Substitutions in a minibinder against a cupin barrel protein

The starting design was a three-helix minibinder of 69 residues, modelled against the largely hydrophobic strands of a Cupin 2 conserved barrel domain-containing protein from unclassified Betaproteobacteria. All structures and binding effects described here were computed rather than measured.

Target sequence: MLAAFGVTRDLLAQDAVTSDPRSFRIVLDNERVRVLEYKSGPGLGVCGQGMHYHPDRVTVSLTEAKVKVTNTEGKTVVRDIPAGHVFYAPAETHSVENIGGSGTRIYIIELKGKDWKPGAA

Starting binder sequence: MSFSSSGSATELAERVADVIIELFAKGIDDDDLEELIELAQRYAQSSDPPSPETLREFIRLLERLLARS

The two are predicted to dock like this:
């Protein structure tokens, strides 16, 4: 579908997996959920590279991190994420920089179905 | 039968992920999904590091959801 070329390109450029494909492993992918494991070395990425998109998701952090999160409006916050952190977040586009130097291992459980949205992707 | 892995927060968090993955693999319904999201929101304390006991309780609640589905 060529009419969606610009939209499709924006979706691909903003998707977290596309932003850092070698750091993701697909654990489960069915009609209801896509479960990703993100794993990256010390001082490297946290959940993608650059400004990227996540759908509605539950995130499980296996390792601690100190991160600088920047939203699409350029607003930045620094967060300390403990090992064992579990939380739900709605779909969003952001960039996340690793400023703590730790290695990263998280699971991202992307929710399809009624809460899944194509979003800014 | 309980898993006596009372290890690090990393090990307990991995069990959290495993139970959640199994819920989705078995086909979570909308009510259980809402409960999962609510538990995750209640559990998420960005200012407080999770204790092993808190993680074990979360695992127990998730396992209840799994057993019921």
């Amino acid at each position: 579908m060529l009419a969606a070329f610009g939209v499709t390109r924006d979706l691909l450029a903003q998707d977290a997996v596309t932003s850092d494909p070698r750091s993701f492993r697909i654990v489960l992918d069915n009609e209801r959920v896509r479960v990703l494991e993100y794993k990256s070395g010390p001082g490297l990425g946290v959940c993608g590279q650059g400004m990227h998109y996540h759908p509605d998701r539950v995130t499980v952090s296996l390792t601690e991190a100190k991160v600088k999160v920047t939203n699409t409006e350029g607003k930045t916050v620094v967060r300390d994420i403990p090992a064992g952190h579990v939380f739900y977040a709605p779909a969003e586009t952001h960039s996340v920089e690793n400023i703590g130097g730790s290695g990263t291992r998280i699971y991202i459980i992307e929710l399809k179905g009624k809460d899944w949205k194509p979003g800014a992707a | 039968m309980s898993f006596s892995s009372s290890g690090s927060a990393t090990e307990l968090a991995e069990r959290v992920a495993d139970v959640i993955i199994e819920l989705f693999a078995k086909g979570i319904d909308d009510d259980d999904l809402e409960e999962l999201i609510e538990l995750a929101q209640r559990y998420a304390q960005s200012s407080d590091p999770p204790s092993p006991e808190t993680l074990r309780e979360f695992i127990r609640l998730l396992e209840r959801l799994l057993a019921r589905s």

On binder helix 1, Ala17, Ile20, Ile21 and Phe24 covered a patch formed by target Val33, Val35, Val60, Tyr107, Ile109 and Leu111. Binder Thr10 hydrogen-bonded to the backbone of target Leu62, and binder Glu14 formed a salt bridge with target Arg105. Helix 2 lay along target Val86, Phe87 and Tyr88. Each trial altered the current lead, initially this design.

Trial 1 changed binder proline 50 to glutamate, and predicted binding was much weaker. The loop proline had rested against target Pro82 and Gly84, whereas the variant could not be placed reliably. A charged side chain may be ill suited to a spot offering no countercharge.

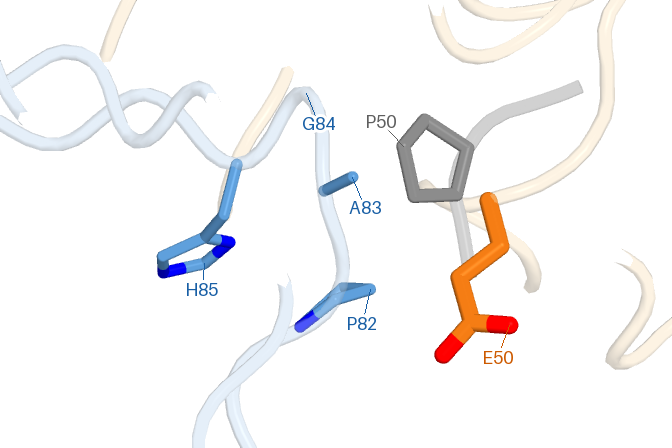
Proline 50 to glutamate near target Pro82 and Gly84, with the old side chain gray, the new one orange and target residues blue. Dashes in these pictures mark polar contacts in a single prediction; the text goes by what most predictions agree on, which may be fewer bonds.

In trial 2, binder alanine 17 to glutamine made predicted affinity fall sharply. The helix 1 methyl group had fitted against target Val60 and Tyr107. No dependable binding mode emerged with glutamine, which was probably too long and polar for that space.

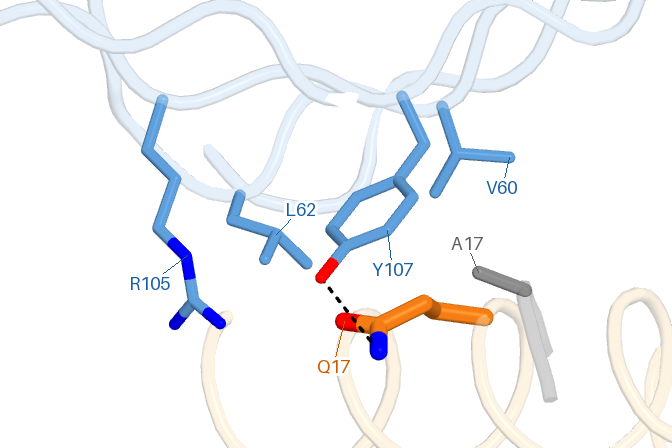
Alanine 17 to glutamine, with target Val60, Leu62, Arg105 and Tyr107.

Binder glycine 27 to serine, in trial 3, was predicted to diminish binding. Neither residue made a lasting target contact, but binder Phe24 lost its packing against target Leu111. Glycine may let the loop after helix 1 turn in a way that positions that ring.

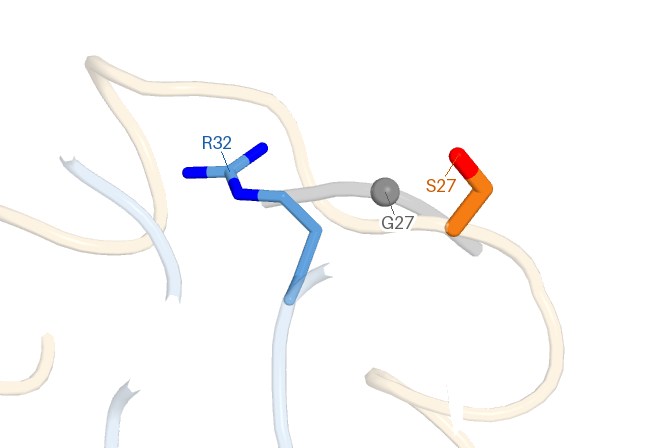
Glycine 27 to serine, with target Arg32.

Trial 4 took binder isoleucine 20 to tyrosine, giving what was expected to be a weaker binder. The isoleucine had met target Ile109 from helix 1, and the variant's placement was uncertain. A bulky ring with a hydroxyl plausibly fitted this aliphatic surface less well.

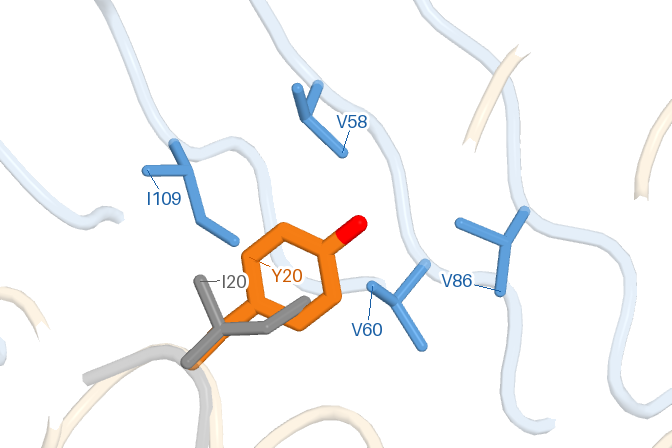
Isoleucine 20 to tyrosine among target Val58, Val60, Val86 and Ile109.

With binder alanine 9 to serine in trial 5, predicted affinity fell. Alanine, early in helix 1, had packed against target Ala83, which serine only grazed. The hydroxyl likely compromised a small nonpolar contact.

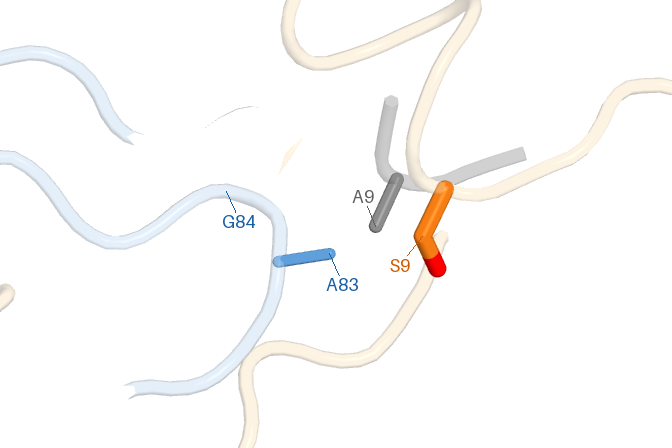
Alanine 9 to serine beside target Ala83 and Gly84.

Trial 6, binder alanine 17 to aspartate, was predicted to diminish binding greatly. The fit against target Val60 and Tyr107 again gave way to an ill-defined complex. Together with glutamine, this suggested that the site tolerated added bulk and polarity poorly, even with target Arg105 nearby.

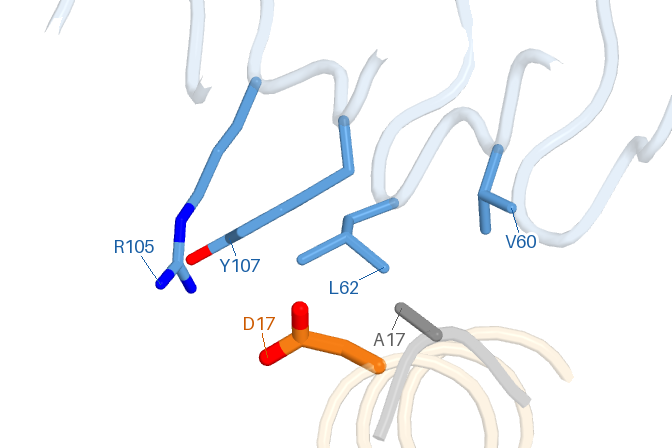
Alanine 17 to aspartate, with target Val60, Arg105 and Tyr107.

Trial 7 changed binder leucine 33 to phenylalanine, and predicted binding was much stronger. Both side chains reached target Leu111 from helix 2, while binder Ile37 lost contact with target Tyr88 and binder Pro50 with target Gly84. These contacts alone did not explain the gain, though the larger ring may have filled the hydrophobic space better. This variant became the current lead.

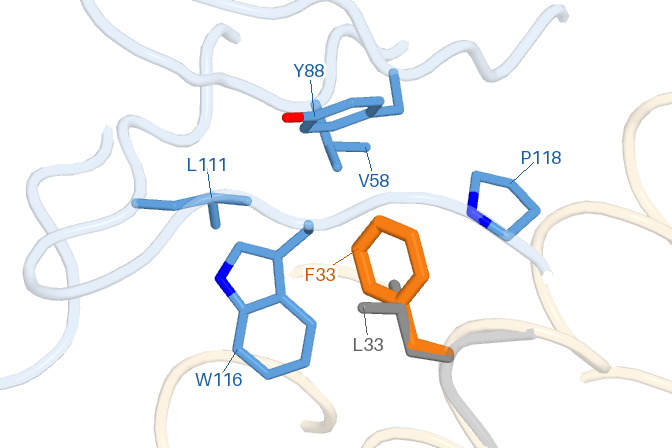
Leucine 33 to phenylalanine among target Val58, Tyr88, Leu111, Trp116 and Pro118, with the old binder laid onto the new pose.

In trial 8, binder phenylalanine 24 to tryptophan caused a steep fall in predicted affinity. Late in helix 1, the phenyl ring had lain against target Val33 and Leu111. The variant had no convincing docked arrangement, perhaps because the indole was too large.

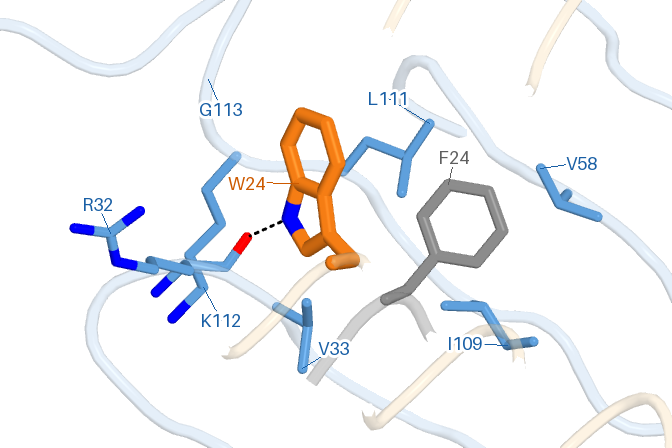
Phenylalanine 24 to tryptophan, with target Val33, Val58, Ile109 and Leu111.

Binder leucine 55 to valine, in trial 9, was expected to give a much weaker binder. The helix 3 leucine had only brushed target Gly84, and valine kept no consistent contact. So small a loss hardly explained the outcome; the shorter, beta-branched residue may instead have disturbed the binder's own fold.

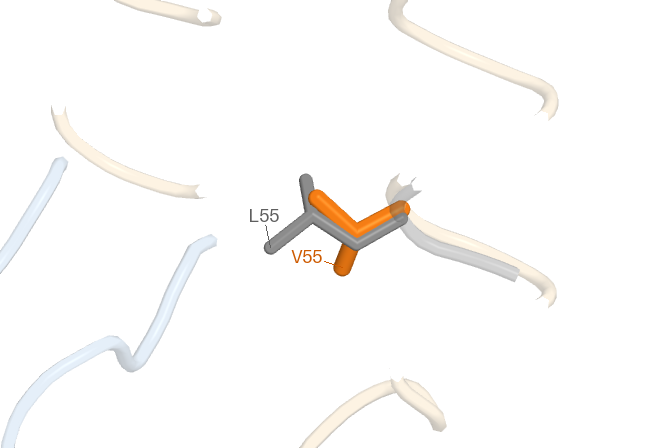
Leucine 55 to valine, with the old binder overlaid on the new pose and no target residue close enough to draw.

Trial 10 converted binder alanine 25 to phenylalanine, and predicted binding was weaker. At the end of helix 1, a marginal contact with target Leu28 became definite packing. The added contact thus brought no net benefit, and the cause of the decline was unclear.

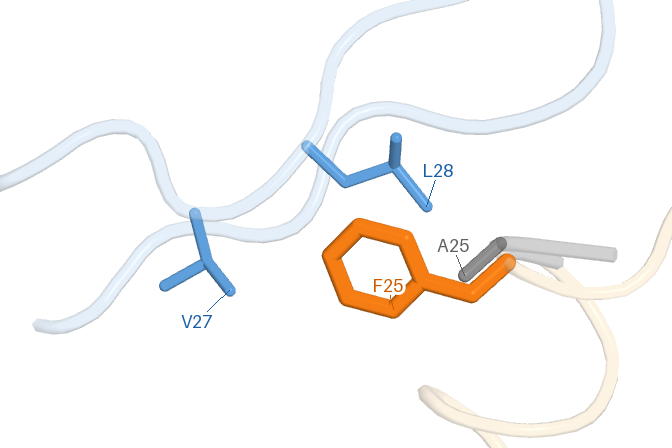
Alanine 25 to phenylalanine near target Val27 and Leu28, with the old binder laid onto the new pose.

After binder alanine 13 to asparagine in trial 11, predicted affinity fell markedly. The alanine had sat against target Gly84, and the variant could not be positioned with confidence. Helix 1 probably approached the target too closely here to admit a larger, polar amide.

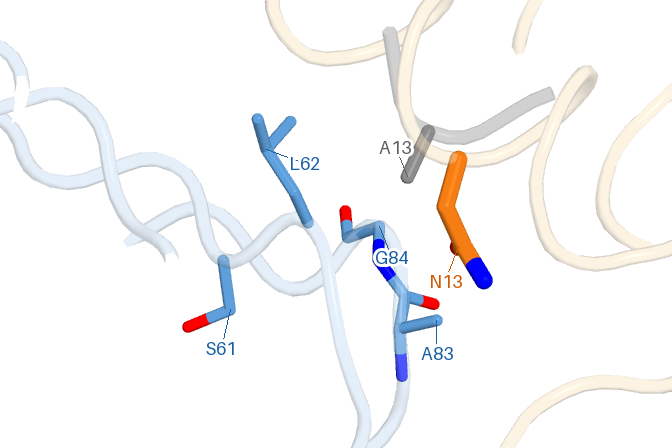
Alanine 13 to asparagine near target Leu62, Ala83 and Gly84, with the variant laid onto the earlier design's pose.

Trial 12, binder alanine 40 to lysine, left predicted binding much weaker. In the current lead this helix 2 alanine had no persistent target contact. Lysine packed against target Val86 and Phe87 and hydrogen-bonded to the Val86 backbone, but the binder shifted. Accommodating the long side chain apparently cost more than its contacts returned.

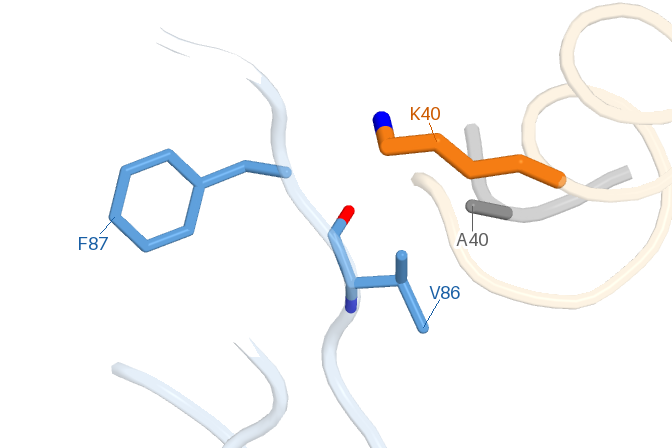
Alanine 40 to lysine, with target Val86 and Phe87.

In trial 13, binder phenylalanine 33 to glycine was predicted to diminish binding severely. Packing against target Leu111 disappeared, leaving a faint contact with target Trp116. The results for glycine, leucine and phenylalanine were consistent with a need for hydrophobic volume, although glycine may also have loosened helix 2.

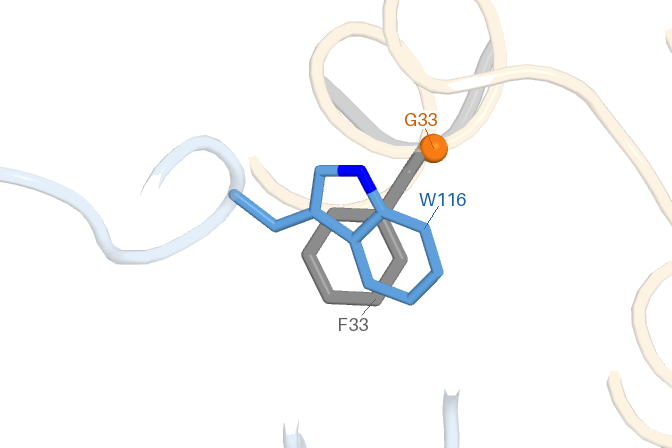
Phenylalanine 33 to glycine near target Trp116, with the old binder overlaid on the new pose.

With binder proline 50 to glycine in trial 14, predicted affinity rose. The proline no longer held a stable target contact in the current lead, while glycine lightly touched target Pro82 and Ala83. Elsewhere, binder Ile20 gained packing against target Val86, and binder Phe33 against target Val58. A flexible loop, free of the charge and bulk of the earlier glutamate, may have let the helices settle. The variant, carrying Phe33 and Gly50, became the current lead.

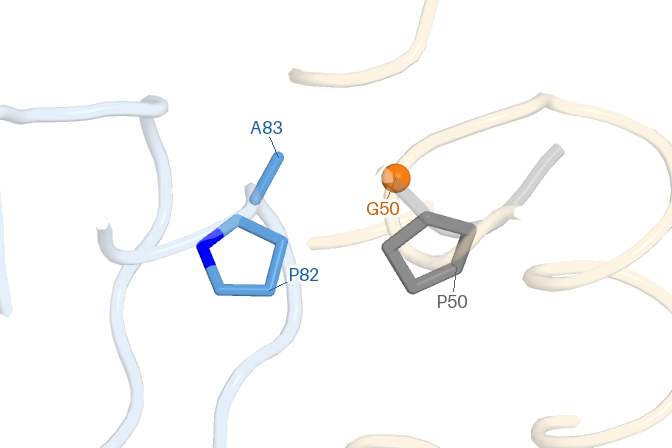
Proline 50 to glycine near target Pro82 and Ala83, with the old binder laid onto the new pose.

Trial 15 changed binder isoleucine 28 to alanine, and the result was expected to be a far weaker binder. This loop position traded packing against target Trp116 for a backbone hydrogen bond to target Arg32. The binder moved, gaining contacts that included a salt bridge from its Asp30 to target Arg32. However, binder Ala13 parted from target Ala83, and binder Ala17 and Ile20 from target Val60. The gains seemingly could not offset this lost nonpolar packing.

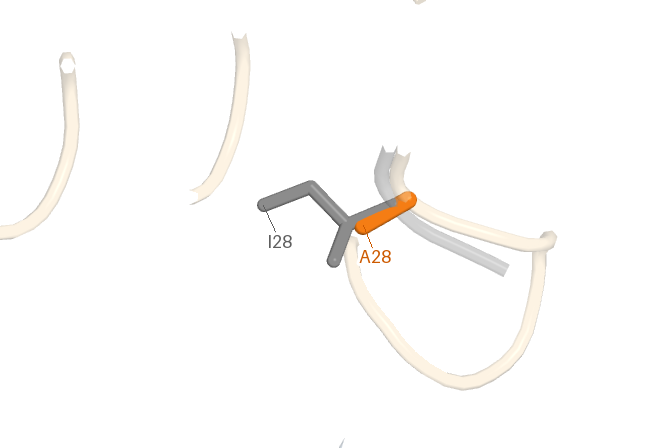
Isoleucine 28 to alanine, with the old binder overlaid on the new pose and no target residue near enough to show.

Binder lysine 26 to tyrosine, in trial 16, left predicted binding essentially unchanged. The lysine at the end of helix 1 had skimmed target Arg32, and tyrosine found no regular partner, suggesting a peripheral position. Binder Ile20 lost contact with target Ile109 and binder Phe33 with target Pro118, without evident cost. The substitution was not kept.

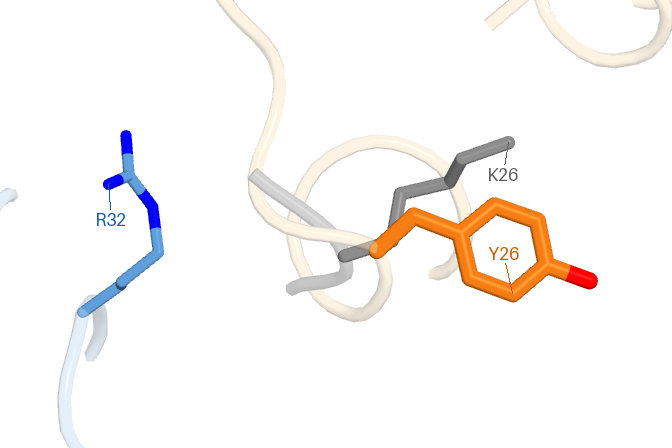
Lysine 26 to tyrosine, with target Arg32.

In trial 17, binder tyrosine 43 to asparagine made predicted affinity fall substantially. The helix 2 tyrosine had hydrogen-bonded to the backbone of target Ala83 and rested on target Gly84; asparagine, presumably too short, did neither. Binder Phe24 gained contact with target Val33, but binder Ile20, Ile21 and Ala25 lost their respective contacts with target Val60, Ile109 and Asn30.

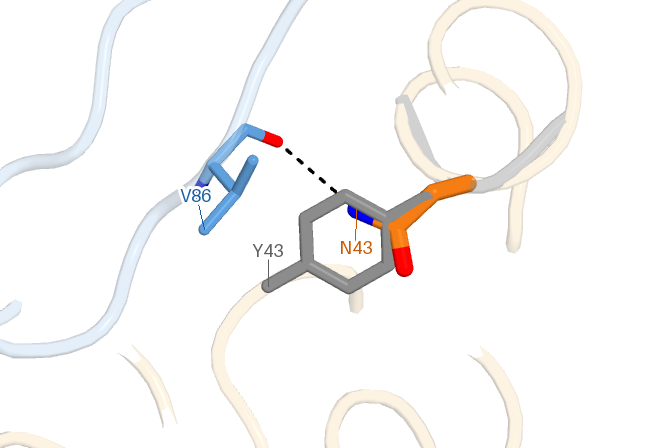
Tyrosine 43 to asparagine near target Val86, with the old binder laid onto the new pose.

The best design overall combined leucine 33 to phenylalanine with proline 50 to glycine. Its predicted binding was much stronger than that of the starting design, and its interface was modelled with confidence.

Final binder sequence: MSFSSSGSATELAERVADVIIELFAKGIDDDDFEELIELAQRYAQSSDPGSPETLREFIRLLERLLARS

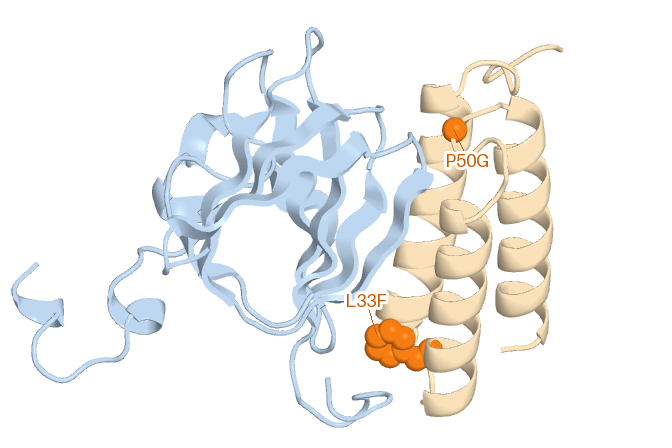
The whole final complex, with the target pale blue, the binder pale orange and the substitutions to Phe33 and Gly50 as orange spheres.

Overall, the predictions favored a close hydrophobic fit to the target's strands. On binder helix 1, this meant small alanines at 13 and 17, aliphatic Ile20 and Ile21 around target Ile109, and Phe24 against target Leu111. Binder position 33 did best with phenylalanine, which in the final model contacted target Val58, Tyr88, Leu111, Trp116 and Pro118. Binder Ile28 supplied nonpolar bulk against target Trp116, and binder Tyr43 the reach to hydrogen-bond with target Ala83. The polar contacts of binder Thr10 and Glu14 persisted but were not tested.

Around this core, the predictions favored glycine at binder loop positions 27 and 50 and leucine at 55. They disfavored the polar or charged replacements tried at 9, 13, 17, 40 and 50, larger aromatic side chains at 20, 24 and 25, and truncation at 28, 33 and 43. New contacts did not improve predicted binding when they came with a shift of the whole binder.